User: The target is a DUF3606 domain-containing protein from Nannocystis, possibly just one domain of it: MTAAKKIRGPHDPKKIDLNHDWELDYWTRELGVTELELREAIRSVGTNDTERVRKHLMGARPEQIITRSA

The starting binder is a nanobody: QVQLQESGGGLVQPGGSLRLSCAASGRVPSTYSMSWFRQAPGKEREFVAVAGPSPGSTFYADSVQGRFTVSRDDAKNTVYLQMNSLKPEDTAVYYCAIRYVVNRDEAKVYWGQGTQVTVSA

Computed backbone of the complex, before any changes:
């Protein structure tokens, strides 16, 4: 899978858009978070600006990062 | 299971430099991100830098921007933090953490045990 797998890059890397499955795959992988965590972060920050969302996700308490199943 | 081992910490004078390493062992997907955090005594752990899986995906805390550089050596499953122009306020235990997703609904985070950096005259 390593050599053959390639995720399509985002339309605008400065904005997190989650309109398509490939965008969800890209951003969850890029940021190391689940879809739920990502959508909650965007809602909490109030913008889809990549830098601001990443900064929020990387907050001061990494042990509080939520991993969720299903 | 992923295990992380930090190294490269030590005692250095203000203005000096150190290079920290974080070596990962175990099964690590190629799409991981690696972050550096630090914690001074009596303070909360704070973000320092992150190297994401995509080329050029590096980000830094404001307090270290321009002084610290994070880099990856994927052949060795190792990430480095080059710390230049060190100040006494950089004194802390430095931790690395690896993050990756299993799928859109499950992510993993693994931490190293930390390496002490002391900046003192």
């Amino acid at each position: 899978m390593t050599a053959a797998k390639k995720i399509r890059g985002p339309h605008d890397p400065k904005k997190i858009d989650l309109n398509h499955d490939w965008e969800l795959d890209y951003w969850t992988r890029e940021l190391g978070v689940t879809e739920l965590e990502l959508r909650e972060a965007i809602r909490s920050v109030g913008t889809n600006d990549t830098e601001r969302v990443r900064k929020h996700l990387m907050g001061a308490r990494p042990e509080q990062i939520i991993t969720r199943s299903a | 299971q992923v295990q992380l081992q930090e190294s490269g910490g030590g005692l250095v004078q203000p203005g000096g430099s150190l290079r920290l390493s974080c070596a990962a062992s175990g099964r690590v997907p190629s799409t991981y991100s690696m972050s550096w955090f630090r914690q001074a005594p009596g303070k909360e752990r704070e973000f320092v830098a992150v190297a994401g899986p995509s080329p050029g995906s590096t980000f830094y805390a404001d307090s270290v921007q321009g002084r610290f550089t994070v880099s990856r050596d994927d052949a060795k499953n190792t990430v480095y933090l080059q710390m230049n122009s060190l100040k006494p306020e950089d004194t802390a235990v430095y931790y690395c953490a690896i993050r990756y997703v299993v799928n859109r609904d499950e992510a993993k985070v693994y931490w190293g045990q930390g390496t002490q950096v002391t900046v003192s005259a």

How does it sit?

Expert: All structures and binding effects here are computed, not measured. Numbering runs sequentially along each chain rather than following an antibody scheme.

In CDR2, Pro53 rests against target Glu30, Ser54 and Ser57 hydrogen-bond to that glutamate, and Phe59 lies on target Arg54. In CDR3, Arg99 hydrogen-bonds to the backbone of target Gly32, while Val101 nestles among target Thr28, Arg29, Gly32 and Val33. The binder's Arg104 forms salt bridges with target Asp21 and Asp25, plus a backbone-to-backbone hydrogen bond with target Glu35. From the framework, Phe47 meets target Met58, and Arg45 and Trp111 meet target Pro62. This is our initial working design.

User: Would Val50→Gln with Ser54→Asn, both in CDR2, leave it binding any differently?

Expert: No, essentially no differently, by prediction. Gln50 hydrogen-bonds to target Arg54, where valine has no steady partner. Asn54 preserves the bond to target Glu30 and adds contact with target Tyr26. But the pose shifts and the binder's Arg45 leaves target Pro62, so gains and losses may cancel. Neither edit is kept.

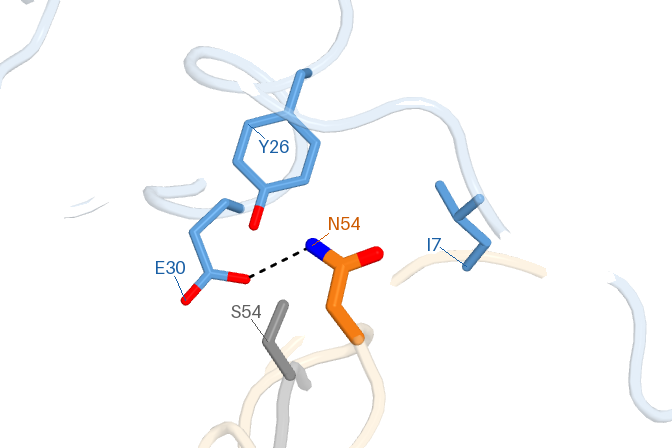
Ser54→Asn near target Tyr26 and Glu30, with the old side chain gray, the new one orange and target residues blue. Each close-up shows one of several predicted models, with close polar atoms joined by dashes; the text counts only contacts that most of the models share.

User: Does Pro53→Ala in CDR2 make the binder stickier?

Expert: No, it is predicted to be about equally sticky. Alanine only grazes target Arg29 and Glu30, giving up proline's firmer contact with the glutamate. New contacts from Ser54 to target Glu30 and from Phe59 to target Lys55 may compensate. Proline stays.

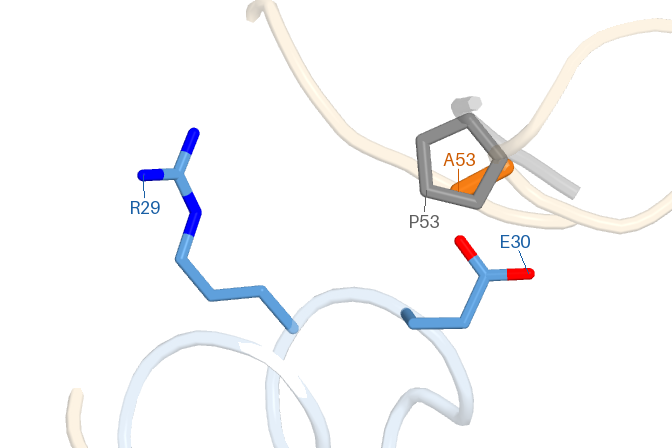
Pro53→Ala beside target Arg29 and Glu30.

User: Up, down or flat: binding after Ser33→Thr in CDR1 and Val109→Leu in CDR3?

Expert: Up, in the prediction. Neither original residue has a steady target contact. Thr33 now hydrogen-bonds to the backbone of target Glu30, Leu109 brushes target Pro62 and Thr67, and Phe59 gains contact with target Glu51 and Lys55. The credit cannot be divided between the edits, and both enter the working design.

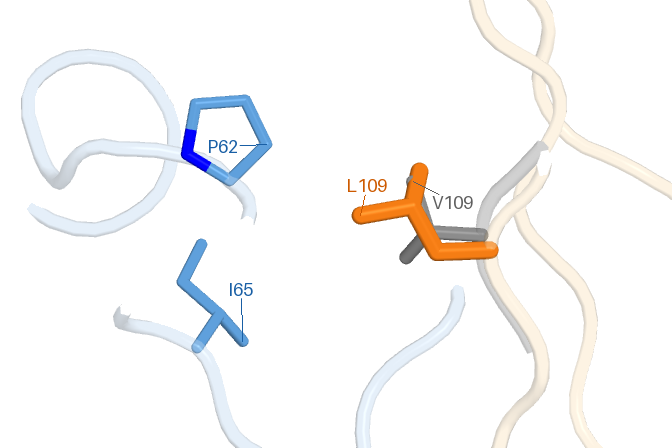
Val109→Leu near target Pro62 and Ile65.

User: Does the Pro53→Lys mutant show enhanced affinity over the working design?

Expert: No, predicted affinity is diminished. Lysine might seem a natural partner for target Glu30, but it finds no stable contact, and proline's packing there is lost. Since alanine is tolerated, this spot probably suits a compact residue better than a long, charged one. The edit is dropped.

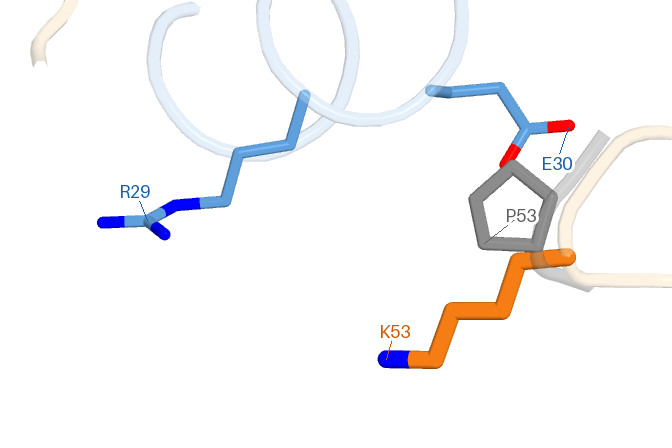
Pro53→Lys beside target Arg29 and Glu30.

User: Thr33→Val in CDR1: good idea or bad idea for binding?

Expert: Good idea, as predicted affinity rises. Valine is about threonine's size, with a methyl replacing the hydroxyl. It gives up the hydrogen bond to target Glu30's backbone and settles against target Leu31, which suggests that nonpolar contact is worth more here. Val33 joins the working design.

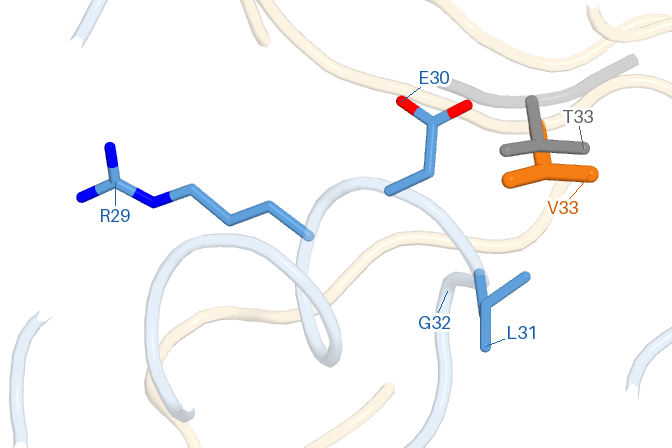
Thr33→Val alongside target Arg29, Glu30, Leu31 and Gly32.

User: Would Leu109→Met in CDR3 change how it binds?

Expert: No, modelled binding is essentially unchanged. Leucine only skims target Pro62 and Thr67, and methionine makes no lasting contact, so there seems little to lose. Leucine stays.

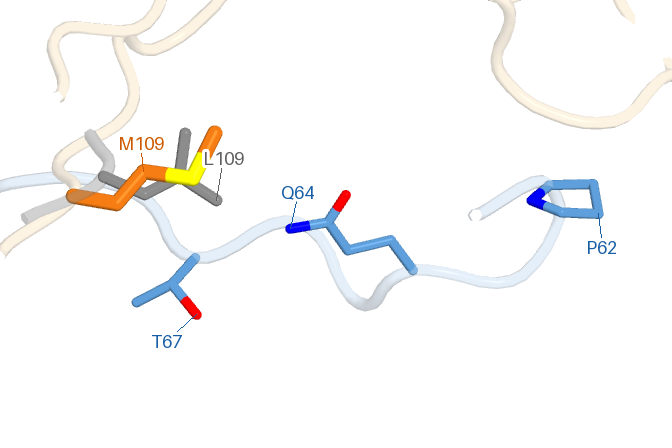
Leu109→Met near target Pro62, Gln64 and Thr67.

User: Do Ser35→His in CDR1 and Phe59→Tyr in CDR2 make it stickier?

Expert: No, about equally sticky, as computed. Histidine reaches target Met58, which serine does not. Meanwhile, Tyr59 retains phenylalanine's contact with target Lys55 but not Arg54, and the binder's Arg104 loses its packing against target Asp21. The trade appears even, and the working design is unchanged.

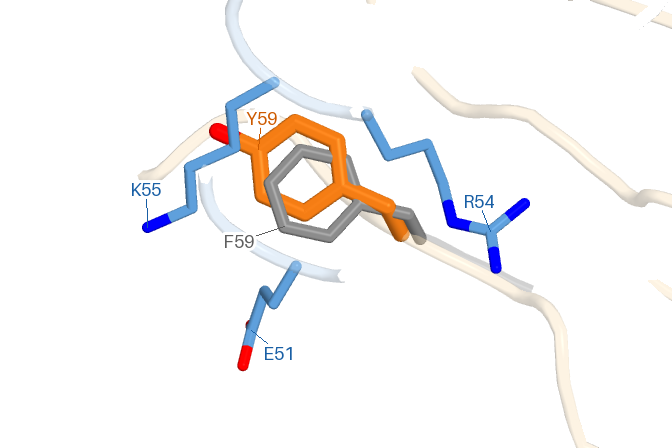
Phe59→Tyr by target Glu51, Arg54 and Lys55.

User: And Phe59→Tyr alone: up, down or flat?

Expert: Flat, the prediction says. Both rings lie against target Arg54 and Lys55, and the added hydroxyl brings no new hydrogen bond. This also suggests that His35 adds little in the preceding mutant. Phenylalanine stays.

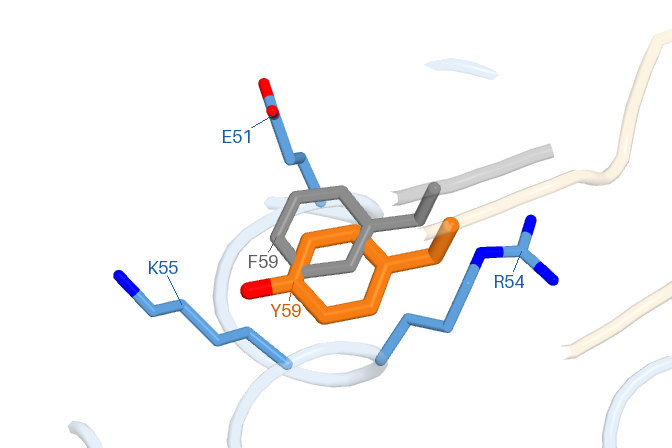
Phe59→Tyr alone, by target Glu51, Arg54 and Lys55.

User: Is affinity enhanced with Ser57→Ala in CDR2 and Tyr100→Ile in CDR3?

Expert: No, predicted affinity is greatly diminished. Without a hydroxyl, Ala57 cannot make serine's hydrogen bond to target Glu30. Ile100 loses tyrosine's faint touch on target Gly32, and the binder's Thr31 comes off target Arg29. The missing hydrogen bond is a plausible cause, but tyrosine may also support the CDR3 loop. Both edits are discarded.

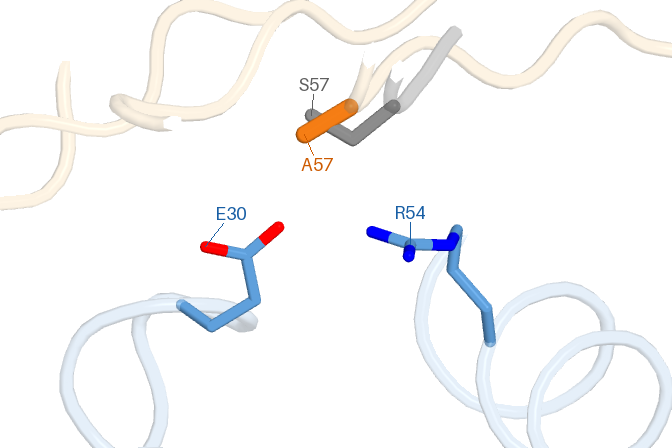
Ser57→Ala near target Glu30 and Arg54.

User: Ser57→Ala with Arg99→Asp in CDR3: good or bad for binding?

Expert: Bad, with a steep predicted drop. In the working design, Ser57 bonds to target Glu30 and Arg99 to the backbone of target Leu31. Neither replacement side chain can donate such a bond, and aspartate reverses the charge. The mutant has no reliable pose, so its contacts cannot tell us which edit matters more. Neither is kept.

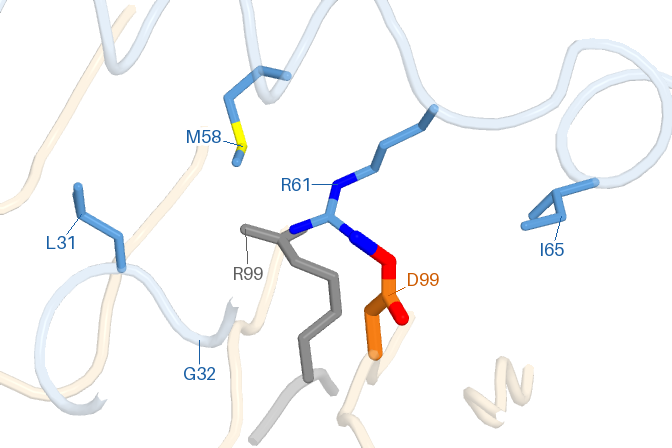
Arg99→Asp with target Leu31, Gly32, Met58 and Ile65.

User: Would Arg99→Ser with Val101→Asp, both in CDR3, alter binding?

Expert: Yes, the mutant is predicted to bind far more weakly, and its placement is again too uncertain to read. Serine is much shorter than the arginine that reaches target Leu31's backbone. Aspartate puts a charge where valine fits against target Thr28, Arg29, Gly32 and Val33, and burying it could be costly. Either edit may be responsible, and both are dropped.

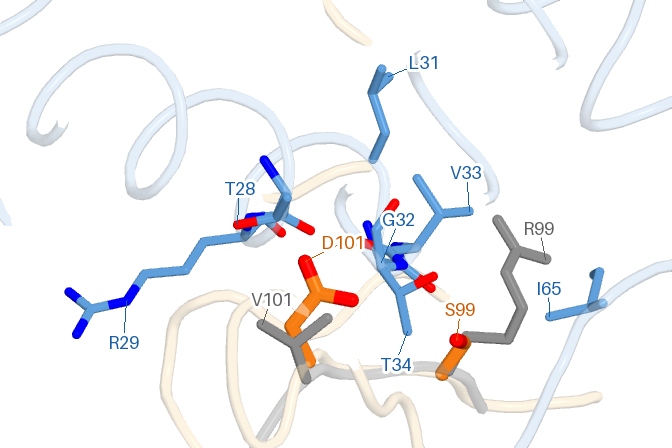
Val101→Asp and Arg99→Ser, laid onto the working design's pose, near target Thr28, Arg29, Leu31, Gly32 and Val33.

User: Does Thr31→Ser in CDR1 make it stickier?

Expert: No, expected stickiness is about the same. Both residues rest against target Arg29, so threonine's extra methyl seems dispensable. The working design retains threonine.

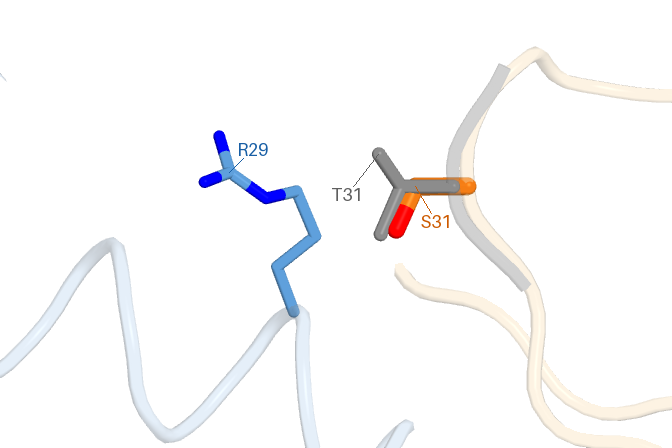
Thr31→Ser against target Arg29.

User: Up, down or flat after Arg104→Tyr in CDR3?

Expert: Predicted binding goes down. Arginine touches target Asp21 and Leu24, pairs with target Asp21 and Asp25, and holds a backbone hydrogen bond to target Glu35. Tyrosine merely leans on Asp25. Its bulky ring may keep the loop from seating closely, since even the backbone bond disappears. Arginine stays.

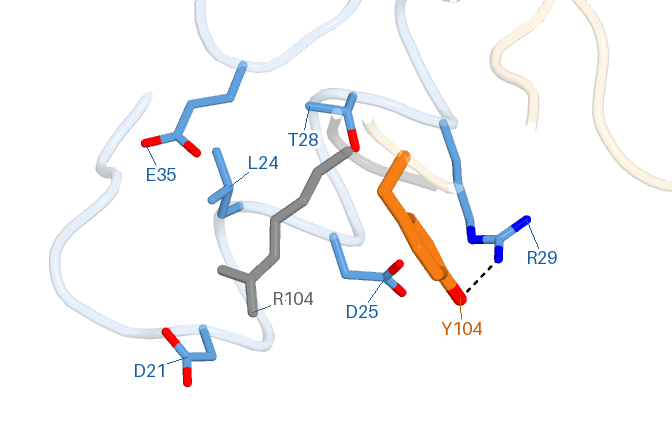
Arg104→Tyr near target Asp21, Leu24, Asp25 and Glu35.

User: Do Pro53→Gln in CDR2 and Val101→Met in CDR3 enhance affinity?

Expert: No, computed affinity falls sharply. Gln53 has only a glancing contact with target Glu30. Met101 keeps target Gly32 and Val33 but trades target Thr28 and Arg29 for Thr34, and the binder's Val33 separates from target Leu31. Longer side chains seem to disturb a close fit, though the blame cannot be split. Neither is carried forward.

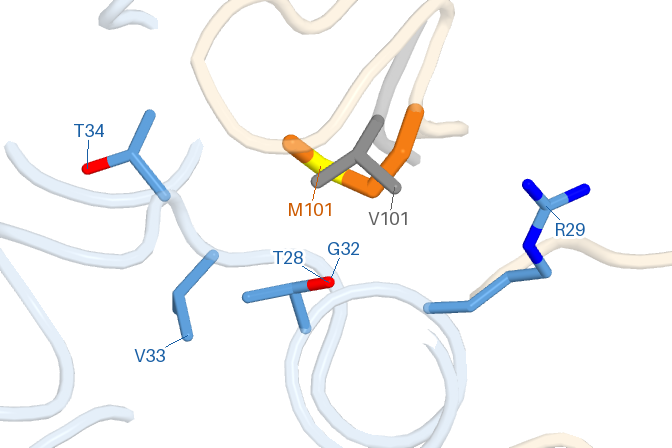
Val101→Met among target Thr28, Arg29, Gly32, Val33 and Thr34.

User: Ser35→Thr in CDR1 with Asp105→Ser in CDR3: good idea or bad?

Expert: Neither, really, as predicted binding holds steady. Thr35 just reaches target Met58, where serine has no contact. Ser105 removes a negative charge near target Glu35 and lightly touches target Thr34. Relieving that repulsion brings no evident gain, perhaps because water already screens it. The working design stands.

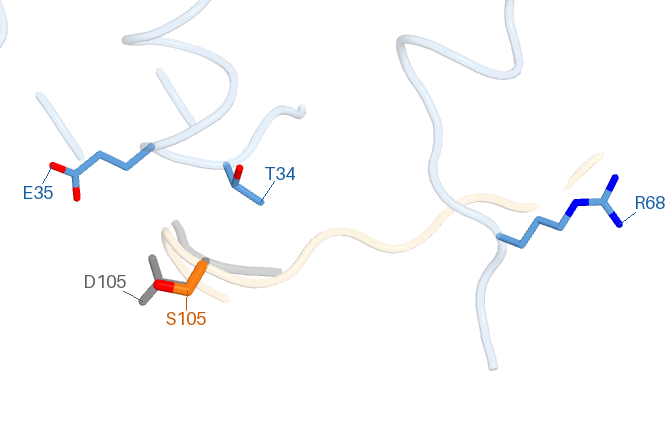
Asp105→Ser near target Thr34, Glu35 and Arg68.

User: Would Tyr100→Asp with Leu109→Phe, both in CDR3, make any difference to binding?

Expert: Yes, modelled binding is much weaker. Phe109 swaps leucine's light contacts for packing against target Ile65, while Asp100 loses tyrosine's brush with target Gly32. The binder's Thr31 and Val101 both leave target Arg29. Tyr100 may help shape the loop, though it is never changed alone. Both edits are set aside.

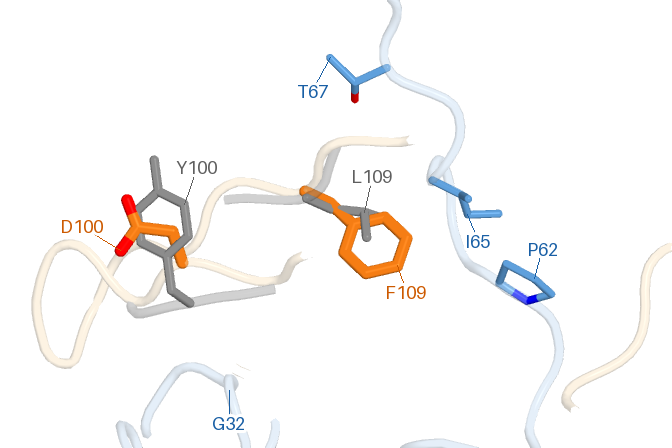
Leu109→Phe and Tyr100→Asp with target Gly32, Pro62, Ile65 and Thr67.

User: Do Phe59→Leu in CDR2 and Arg99→Met in CDR3 make it stickier?

Expert: Yes, stickier, according to the prediction. Leu59 keeps phenylalanine's contacts with target Arg54 and Lys55 and adds target Glu51. Met99 gives up arginine's bond to target Leu31's backbone and lies against target Met58, an apparently suitable nonpolar pairing. The binder's framework Asp62 also gains a salt bridge with target Lys55. Neither edit can take sole credit, but arginine is evidently not required at 99. Both enter the working design.

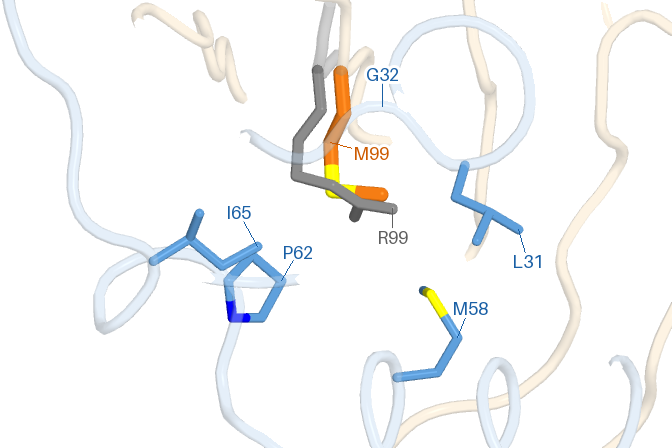
Arg99→Met near target Leu31, Gly32, Met58 and Pro62.

User: Up, down or flat after Arg104→Thr in CDR3?

Expert: Flat, as modelled. Threonine loses both salt bridges, to target Asp21 and Asp25, yet packs against target Leu24 and Thr28 and preserves the backbone bond to target Glu35. Set beside the tyrosine mutant, this suggests that close seating matters more than charge. Arginine is retained.

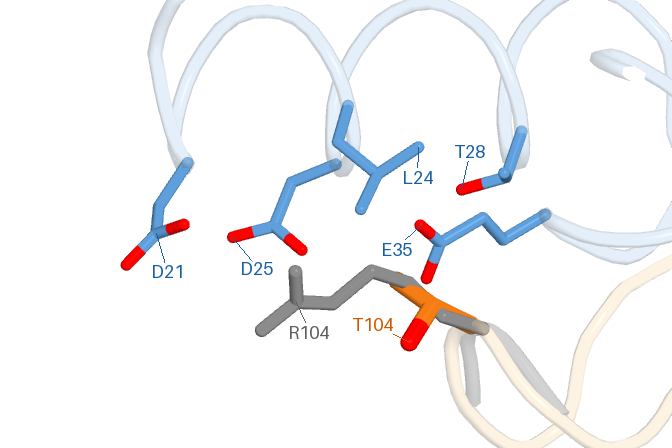
Arg104→Thr near target Asp21, Leu24, Asp25, Thr28 and Glu35.

User: Which design comes out best overall?

Expert: The one carrying Ser33→Val, Phe59→Leu, Arg99→Met and Val109→Leu: QVQLQESGGGLVQPGGSLRLSCAASGRVPSTYVMSWFRQAPGKEREFVAVAGPSPGSTLYADSVQGRFTVSRDDAKNTVYLQMNSLKPEDTAVYYCAIMYVVNRDEAKLYWGQGTQVTVSA

It is predicted to bind far better than the starting design, with moderate confidence in the modelled interface.

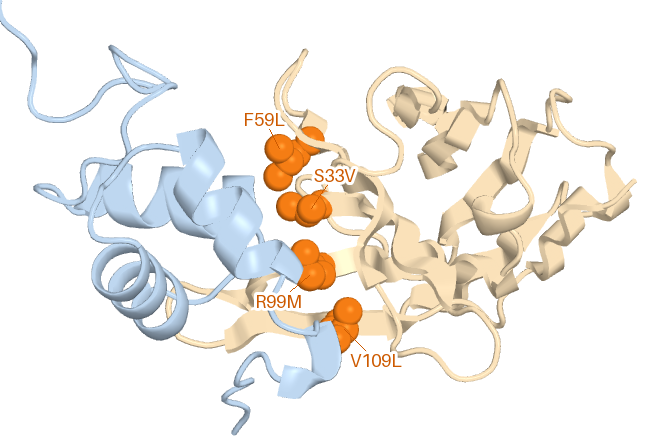
The whole final complex, with the target pale blue, the binder pale orange and side chains that differ from the start as orange spheres.

User: So what does this target want from a binder?

Expert: The predictions favor well-fitted nonpolar contact around target Leu31 and Met58. On the binder, that means valine at 33 against the leucine, and Met99, Phe37, Phe47 and Val50 around the methionine. Leu59, favored together with Met99, lies along target Glu51, Arg54 and Lys55.

They also favor a compact residue at binder position 53, with hydrogen-bond donors at 54 and 57 for target Glu30. In CDR3, Tyr100 and the small, branched Val101 look worth preserving, although the evidence for them and for Ser57 comes from paired edits. Position 104 accepts arginine or threonine, both of which keep the backbone bond to target Glu35. Binder positions 31, 35, 105 and 109 appear tolerant of modest changes.

The predictions argue against lysine at 53 and tyrosine at 104 and, less certainly, against glutamine at 53, methionine at 101, serine at 99 and aspartate anywhere from 99 to 101.